The target is an integral membrane protein from Dikarya, possibly a single domain of it.

Target sequence: MILLGAKLLRLCPVISSTASLLWAYDEYAFFSAWMHPAYRAQADALLPSWFKTWAPKGTRVLFTSFPMSLITGIATTFAHRESLEASGALKWYWLGVFFAFAHFFYGPTALGLLKAIREGEPNGQTTISMGKWLRMHKLRTITTDLPAFICFTIAAVT

Starting minibinder sequence: SDERKKSLEKVLKDGGSLSEKYTAFFALVFFGDDDDEEAWEVIFDFLDNLDPFEFFALAFFLVRL

In silico complex, binder last:
Amino acid sequence: MILLGAKLLRLCPVISSTASLLWAYDEYAFFSAWMHPAYRAQADALLPSWFKTWAPKGTRVLFTSFPMSLITGIATTFAHRESLEASGALKWYWLGVFFAFAHFFYGPTALGLLKAIREGEPNGQTTISMGKWLRMHKLRTITTDLPAFICFTIAAVT
Amino acid sequence: SDERKKSLEKVLKDGGSLSEKYTAFFALVFFGDDDDEEAWEVIFDFLDNLDPFEFFALAFFLVRL
Repeated sequence: MILLGAKLLRLCPVISSTASLLWAYDEYAFFSAWMHPAYRAQADALLPSWFKTWAPKGTRVLFTSFPMSLITGIATTFAHRESLEASGALKWYWLGVFFAFAHFFYGPTALGLLKAIREGEPNGQTTISMGKWLRMHKLRTITTDLPAFICFTIAAVT
Repeated sequence: SDERKKSLEKVLKDGGSLSEKYTAFFALVFFGDDDDEEAWEVIFDFLDNLDPFEFFALAFFLVRL
């Protein structure tokens, strides 16, 4: 019983960081489709409304899989500290936590750009704000979500 | 109900403590209707006005639950 719970907790960070990384890819893939030049004017006009209908779903993901990586990563380091030190996995859990935590430093910038999209800024040229968000999102994913996934994966197999 | 929803919206806008506001936030986000434009405007106004420290506190509030 305790051993099964310990194994499940140890796996949680890699599971939740995988979900977060897949979500980040899906966001990029689907949002970048709006940026095609052939329908820029239509995207500028429709994105504010479309984005308002999408945003509730994205908000729920933001407050589930992303904090779960932090919560379970930290919990694993405290619940299994001695065995993780012995195997060499402890440092990888802490690095994973560090990168997962770093995701949230992008929060104010990300929310500001999402607001600009919902409001059709600047001057109805919503694809400008979407382009800025996509560039921030790619940087955020490469510098935080991807490294976190890599670290938690190494930790889980060590 | 509509009355509980309006009470939660009021707490999120005008509530006294951060704990009350954060509880109302998560109740509206996870139990609210995706199509409720009024509620989601209140939710996004709350998020848009958080500083980075408050944003981290909100993200980690779930640990206390």

All structures and binding effects described here are computed predictions, not experimental measurements.

## Step 1: Positions 47 and 56

Q: Is L47M/F56I a predicted upgrade on the starting binder?

A: Yes, an upgrade. In the binder's third helix, L47 rests against target F63, whereas M47 meets target T59. In the fourth helix, I56 keeps the contact F56 has with target F101 and adds target F104. A branched aliphatic side chain may fit well between those rings, though either substitution could account for the gain. This variant becomes the working design.

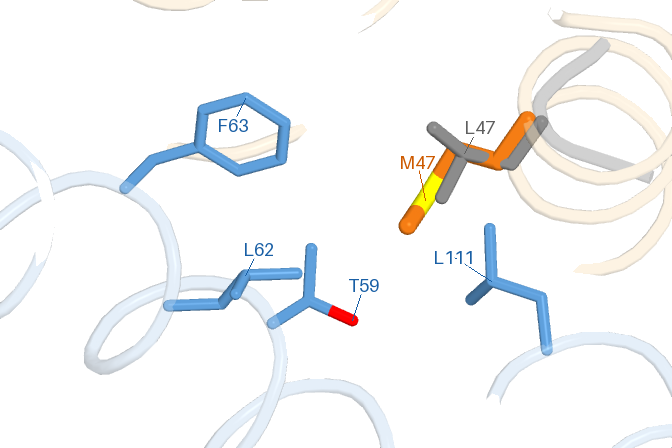
L47M beside target T59, L62, F63 and L111, with the old side chain in gray, the new one in orange and target residues in blue. Only one of the repeated predictions is pictured each time, with dashes for its possible hydrogen bonds; the description keeps to bonds found in a majority of the models.

## Step 2: Positions 32 and 34

Q: Would you expect G32Y/D34G to make this a better or a worse binder?

A: A far worse binder, by prediction. In the working design, the backbone of loop residue G32 hydrogen-bonds to target R60, while binder D34 touches target P56 and forms salt bridges with K57 and R60. The variant cannot be placed reliably on the target. Losing the negative charge is a plausible cause, but replacing glycine with tyrosine could also distort the loop. Neither substitution is kept.

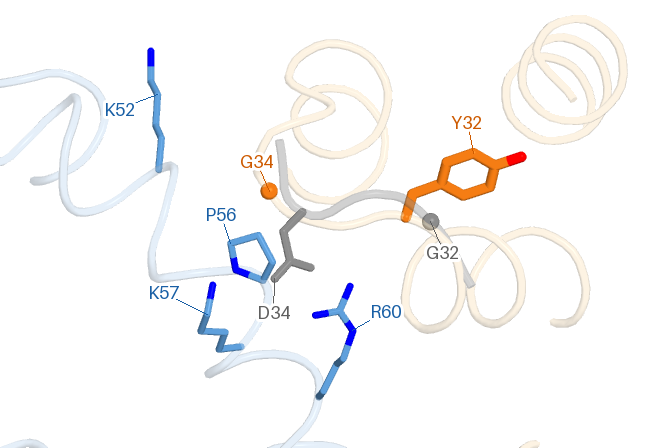
G32Y/D34G laid onto the earlier design's pose, near target P56, K57 and R60.

## Step 3: Positions 30 and 44

Q: Does F30D/F44N sacrifice binding strength?

A: Yes, a great deal of predicted strength is sacrificed. Binder F30 lies against target R60 and T64, and binder F44 against target A55 and R118. With small polar groups replacing both rings, no dependable binding arrangement emerges. The loss probably reflects missing nonpolar surface at one or both sites, and the pair is dropped.

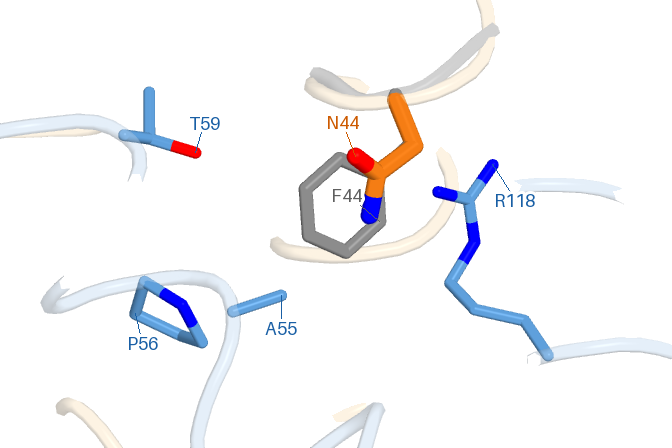
F44N overlaid on the earlier design's pose, with target A55, P56, T59 and R118.

## Step 4: Positions 44 and 55

Q: Relative to the working design, is the F44I/F55I variant a tighter or a looser binder?

A: Looser, as modelled. Binder I44 only grazes target A55 and R118, where F44 sits snugly. Binder I55 keeps target F104 and picks up G107, but gives up L62, F63 and L111. The hydrogen bond from binder G32 to target R60 also disappears. Isoleucine may lack the reach these sites need, and both phenylalanines stay.

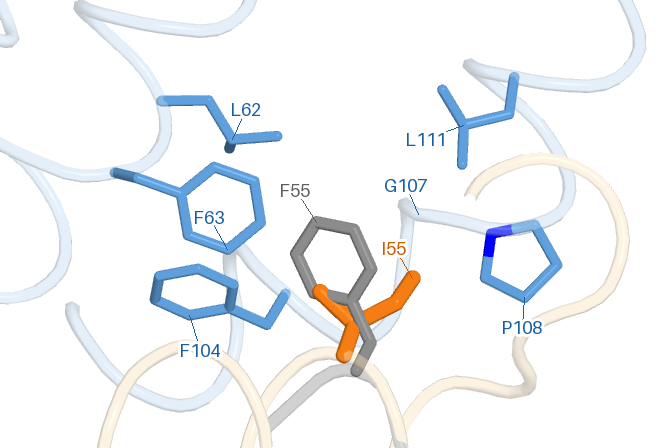
F55I among target L62, F63, F104, G107 and L111.

## Step 5: Position 34

Q: How does D34S rate: helps, hurts, or neutral?

A: It hurts predicted binding badly. Serine is polar but uncharged, so it cannot reproduce the salt bridges from binder D34 to target K57 and R60, and the variant's placement becomes uncertain. As the only substitution here, it suggests that this basic patch needs an acidic partner. D34 stays.

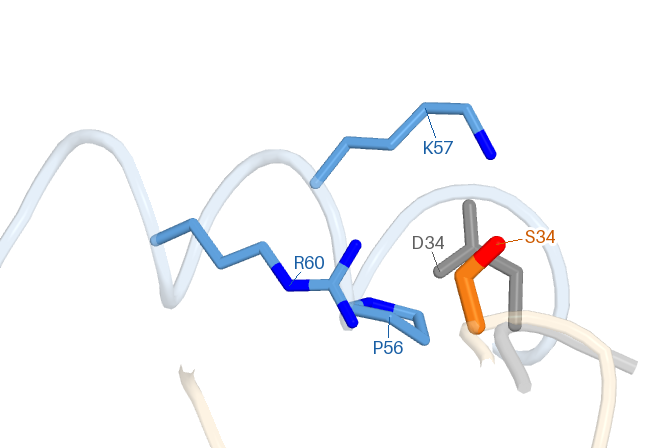
D34S with target P56, K57 and R60.

## Step 6: Positions 25 and 56

Q: Which direction does predicted binding move with F25W/I56T?

A: Downward. Binder W25 still meets target F63, and binder T56 still meets target F101 and F104, but the surrounding interface shifts. Binder M47, F55 and A59 gain contacts with target F63, G107 and F104, respectively. Meanwhile binder F26 leaves target F63, binder V29 leaves target T59, and binder G32 loses its hydrogen bond to target R60. The larger ring may displace its neighbours, or threonine may be too polar for an aromatic patch. The pair is set aside.

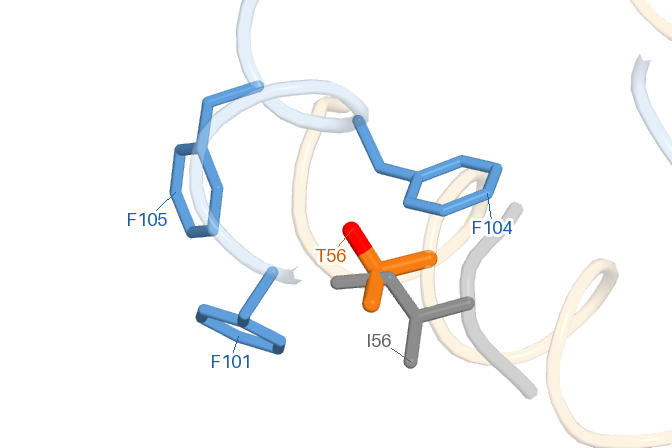
I56T beside target F101, F104 and F105.

## Step 7: Positions 55, 59 and 62

Q: Is F55W/A59V/L62S an upgrade?

A: Yes, a predicted upgrade. Binder W55 retains target L62, F63 and L111, adds G107 and P108, and hydrogen-bonds to the backbone of target F104. Tryptophan's ring NH allows a bond that phenylalanine's side chain cannot make. Binder V59 touches target F104 where A59 touches target F63 and P67, and binder S62 maintains the contact with target F63.

Nearby, binder I56 trades target F104 for F105, which binder P52 releases. Binder F60 reaches target F101, and binder V63 reaches target L70. The tryptophan is an appealing explanation, but its effect is not isolated. All three substitutions enter the working design.

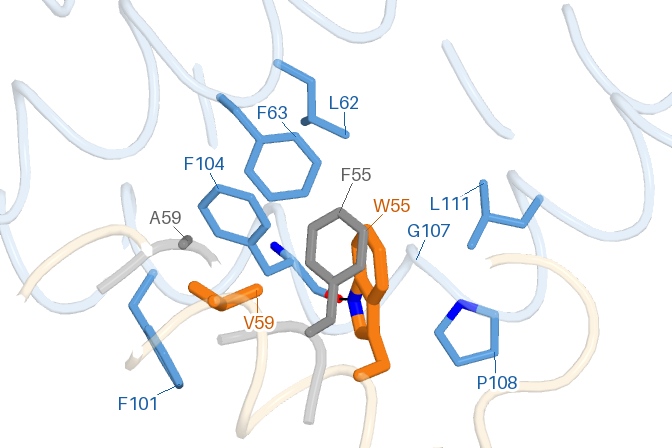
F55W/A59V with target L62, F63, F104, G107, P108 and L111.

## Step 8: Position 44

Q: Could you assess whether F44L makes a better or a worse binder?

A: A better binder, according to the prediction. Binder L44 lies against target A55 and R118, just as F44 does, so the contacts alone do not explain the gain. Leucine may simply fit this space more comfortably while remaining nonpolar. F44L is carried forward.

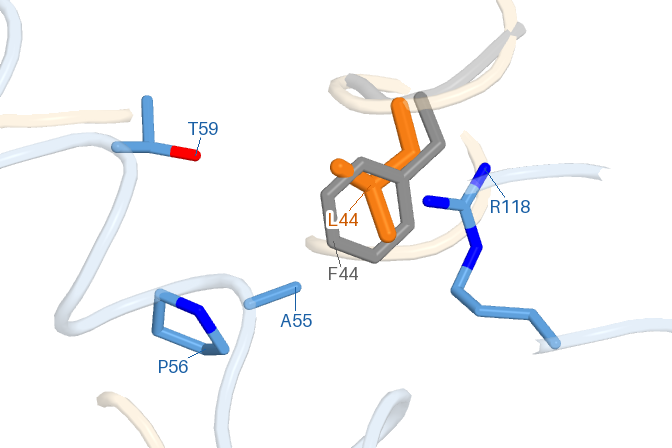
F44L near target A55, P56, T59 and R118.

## Step 9: Positions 34, 56 and 62

Q: Does D34W/I56L/S62M sacrifice binding strength?

A: Yes, computed strength falls sharply. Binder W34 lies across target P56, K57 and R60 but cannot form aspartate's salt bridges. Binder L56 keeps target F105 and loses F101. Binder M62 adds target P67 alongside F63, while binder L58 slips off target F63. Given step 5, the missing charge is the likeliest cause, although the other substitutions may contribute. None is kept.

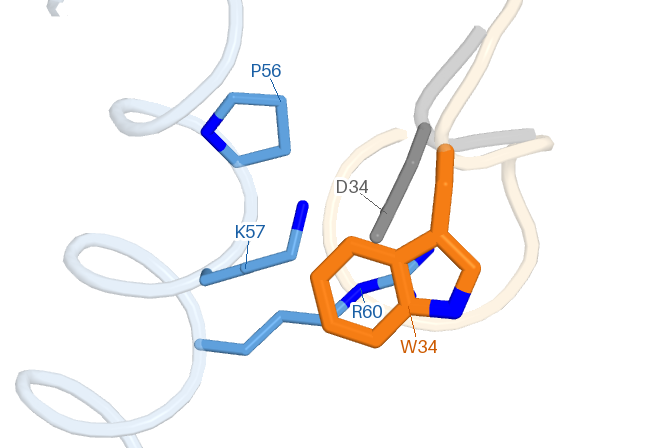
D34W beside target P56, K57 and R60.

## Step 10: Positions 32 and 63

Q: Compared with the working design, is G32W/V63Y expected to bind more tightly or more loosely?

A: More loosely. Binder W32 preserves the backbone hydrogen bond to target R60. Binder Y63 touches target I71 but lacks valine's contact with L70, and binder S62 parts from target F63. Tyrosine may sit poorly on this aliphatic surface, or the loop may need glycine's flexibility. The working design is unchanged.

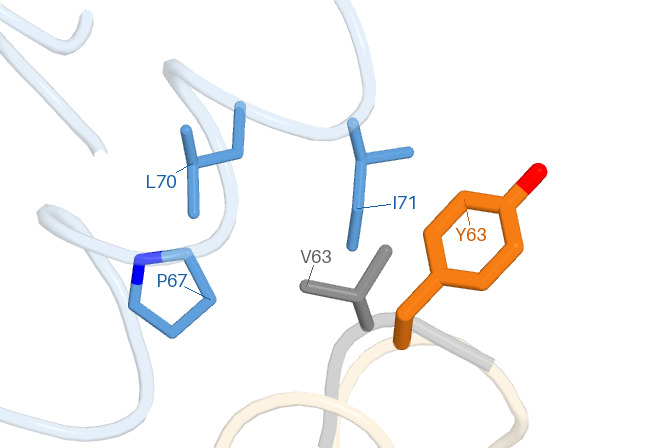
V63Y with target P67, L70 and I71.

## Step 11: Positions 30 and 40

Q: Does F30H/W40V help, hurt, or come out neutral?

A: It hurts modelled binding. Binder H30 holds on to target F63 but loses T64, and binder V40 holds on to target P56 but loses T59. Target R60 gains a contact with binder V29 while losing its hydrogen bond to binder G32. Both new side chains are smaller and probably cover this target helix less well. Neither is adopted.

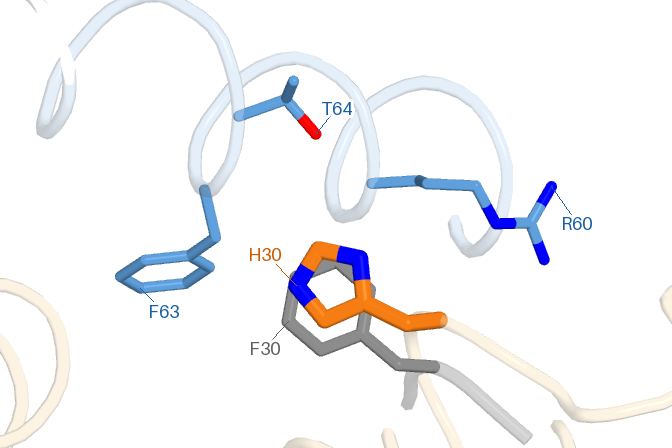
F30H near target R60, F63 and T64.

## Step 12: Position 47

Q: Which direction does binding move with M47Q?

A: Nowhere; the prediction stays about flat. Binder M47 touches target T59 and L111, while Q47 touches only L111. Glutamine is similar in length but polar, which suggests that neither the contact with target T59 nor a fully nonpolar side chain is essential here. The working design keeps M47.

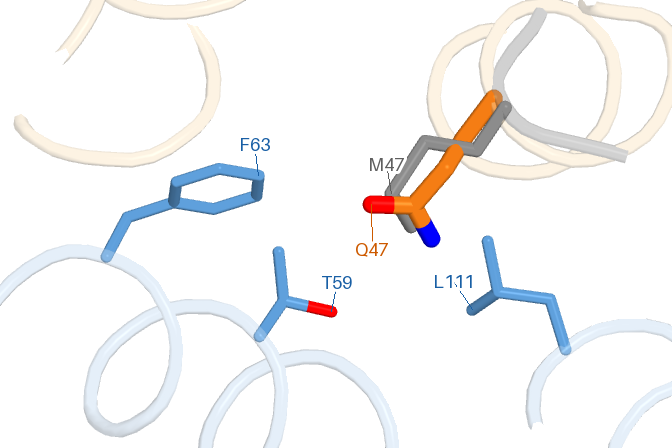
M47Q with target T59, F63 and L111.

## Step 13: Positions 52 and 56

Q: Is P52E/I56M a predicted upgrade?

A: No, more of a sidegrade. Binder P52 rests on target P108, whereas E52 only brushes P108 and F105. Binder M56 keeps target F101 and F105 and adds F104. A small loss may cancel a small gain, or both substitutions may matter little. P52 and I56 remain.

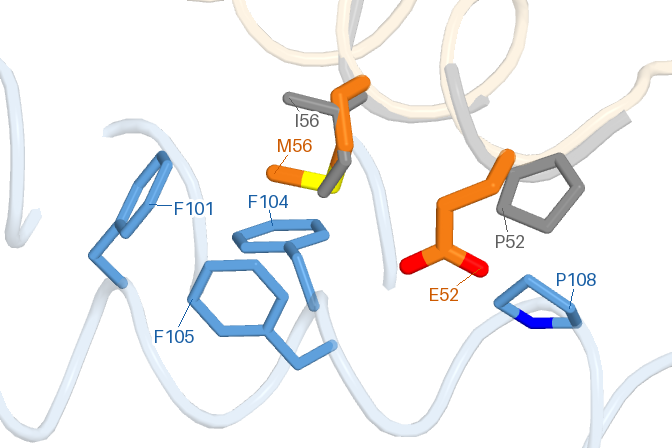
P52E/I56M beside target F101, F104, F105 and P108.

## Step 14: Positions 44, 55 and 59

Q: Would you judge that L44F/W55F/V59L gives a better or a worse binder?

A: A much worse binder, as computed. Binder F44 still meets target A55 and R118, but reverses the favorable substitution of step 8. Binder F55 touches target L62, F63 and F104, yet lacks tryptophan's hydrogen bond and its reach to target G107, P108 and L111. Binder L59 spreads from target F104 onto F63 and P67.

Elsewhere, binder D48, S62 and V63 lose target K115, F63 and L70, respectively. The two reversions plausibly explain much of the decline, though the larger L59 could also shift the helix. All three are discarded.

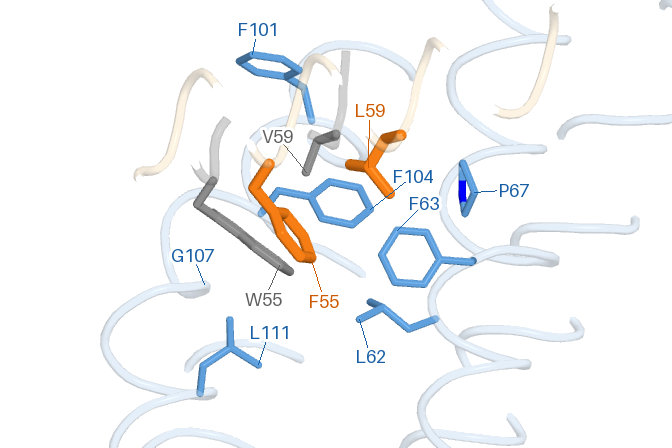
W55F/V59L among target L62, F63, P67, F104, G107 and L111.

## Step 15: Positions 25 and 26

Q: Does F25R/F26I sacrifice predicted binding strength?

A: Yes, and heavily. Binder F25 and F26 both press against target F63 from the second helix. The variant has no trustworthy pose, so its contacts are unknown. Placing a charge beside that nonpolar ring while shrinking the neighbouring side chain probably disrupts the aromatic cluster. Both phenylalanines are retained.

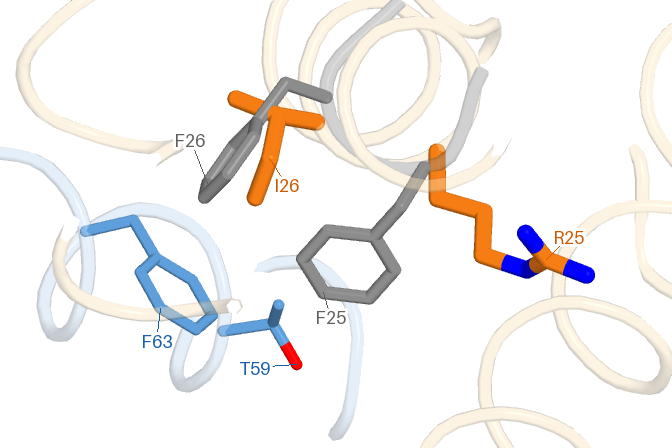
F25R/F26I superimposed on the earlier design's pose, with target T59 and F63.

## Step 16: Position 40

Q: Relative to the working design, is the W40N variant a tighter or a looser binder?

A: Looser, by prediction. Binder W40 spans target P56 and T59, but N40 reaches only P56. Binder V29 and L44 gain target R60 and P56, respectively, while binder F25, D34 and M47 lose their respective packing against target F63, P56 and L111. As valine in step 11 also fails to reach target T59, the broad ring appears to help seat the binder. W40 stays.

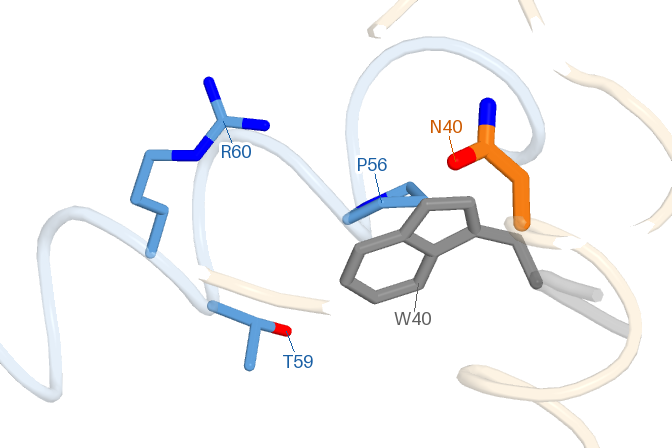
W40N near target P56, T59 and R60.

## Step 17: Positions 57 and 63

Q: How would you rate A57E/V63L: helps, hurts, or neutral?

A: It helps predicted binding. Binder L63 keeps valine's contacts with target L70 and I71 and extends to P67. Binder position 57 has no lasting contact with the target as either alanine or glutamate. Leucine's longer reach over a nonpolar patch is the more visible explanation, but an indirect effect of E57 cannot be excluded. Both join the working design.

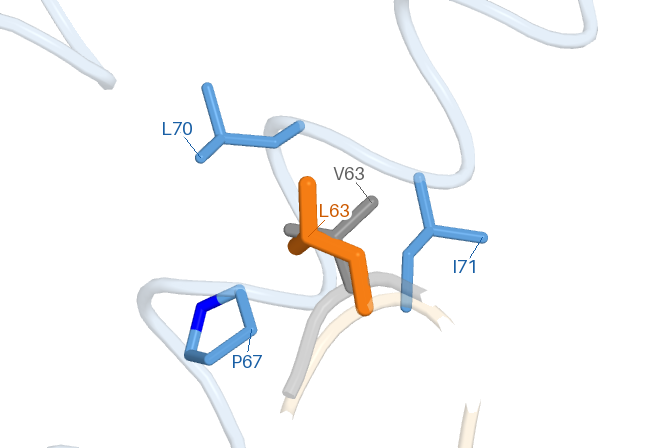
V63L beside target P67, L70 and I71.

## Step 18: Positions 6 and 56

Q: Which way does computed binding move with K6Q/I56F?

A: Neither way; it stays roughly level. Binder position 6, in the first helix, does not steadily engage the target before or after. Binder F56 adds target F104 to F101 and F105, and binder F30 gains target R60, but binder W55 loses target L62. Unlike in step 1, the design with I56 has no clear edge, so the accompanying residues may matter. Neither substitution is taken up.

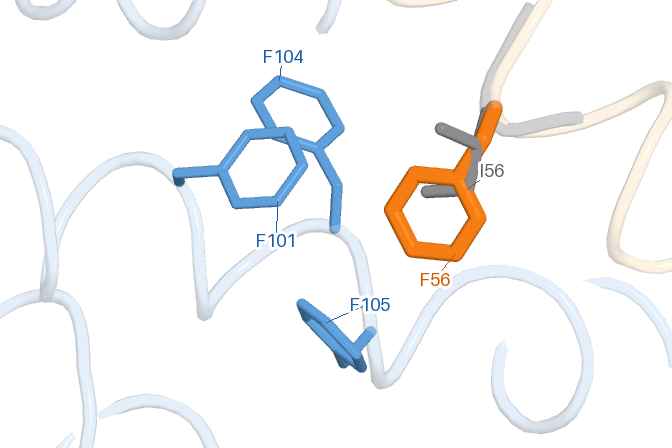
I56F with target F101, F104 and F105.

## Step 19: Positions 47 and 60

Q: Is M47Q/F60L an upgrade?

A: No, it is modelled as a sidegrade. Binder Q47 again keeps target L111 and loses T59, as in step 12. Binder L60 touches target F101 just as F60 does, suggesting that this contact does not require an aromatic ring. M47 and F60 remain.

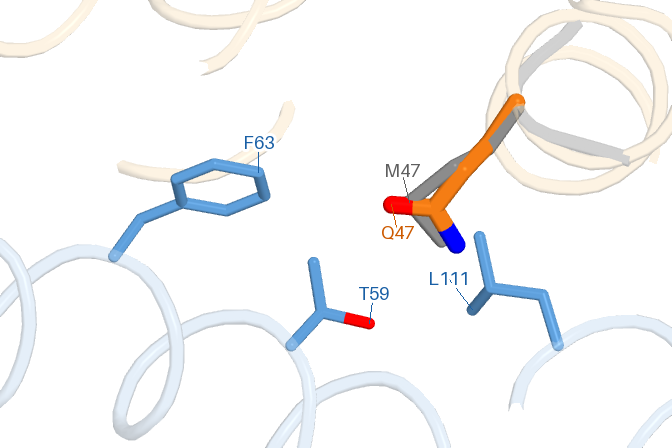
M47Q near target T59, F63 and L111.

## The overall best design

The best design comes from step 17 and carries F44L/L47M/F55W/F56I/A57E/A59V/L62S/V63L. It is predicted to bind far better than the starting design, and its interface is modelled with confidence.

Final sequence: SDERKKSLEKVLKDGGSLSEKYTAFFALVFFGDDDDEEAWEVILDFMDNLDPFEWIELVFFSLRL

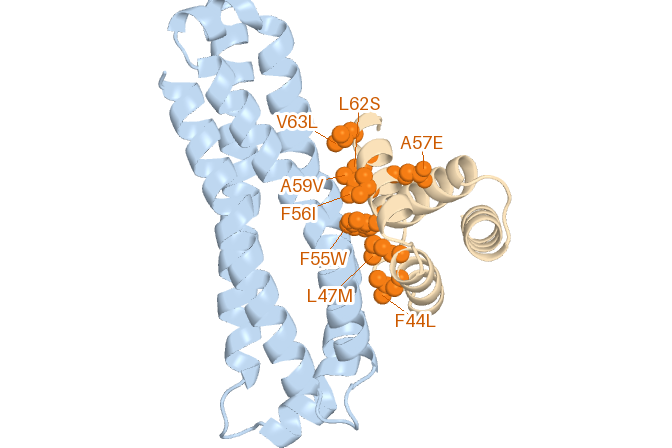
The whole final complex, with the target in pale blue, the binder in pale orange and side chains that differ from the start as orange spheres.

## What this target wants from a binder

The predictions favor a broad nonpolar face supported by a few well-placed polar bonds. The clearest requirement is an acidic side chain at binder position 34, paired with target K57 and R60. The backbones of binder V29 and G32 also bond to target R60, and binder D48, never varied, forms a salt bridge with target R118.

Binder F25, F26 and F30 supply aromatic rings around target F63, and the large ring of binder W40 covers target P56 and T59. At binder position 44, leucine is favored over phenylalanine. On the fourth helix, the best design uses W55 to reach from target L62 to L111 and bond to the backbone of target F104, V59 to meet that same residue, and L63 to cover target P67, L70 and I71. Each of those three arrives with other substitutions, so their separate contributions are uncertain.

There is more freedom at binder position 47, which accepts methionine or glutamine, and apparently at 56 (isoleucine, methionine or phenylalanine) and 60 (phenylalanine or leucine). The predictions argue against removing the charge of binder D34 or shrinking W40. On the less direct evidence of combined substitutions, they also disfavor charged or small polar replacements for binder F25, F30 and L44, bulky rings at binder positions 32 and 63, and smaller side chains at binder position 55.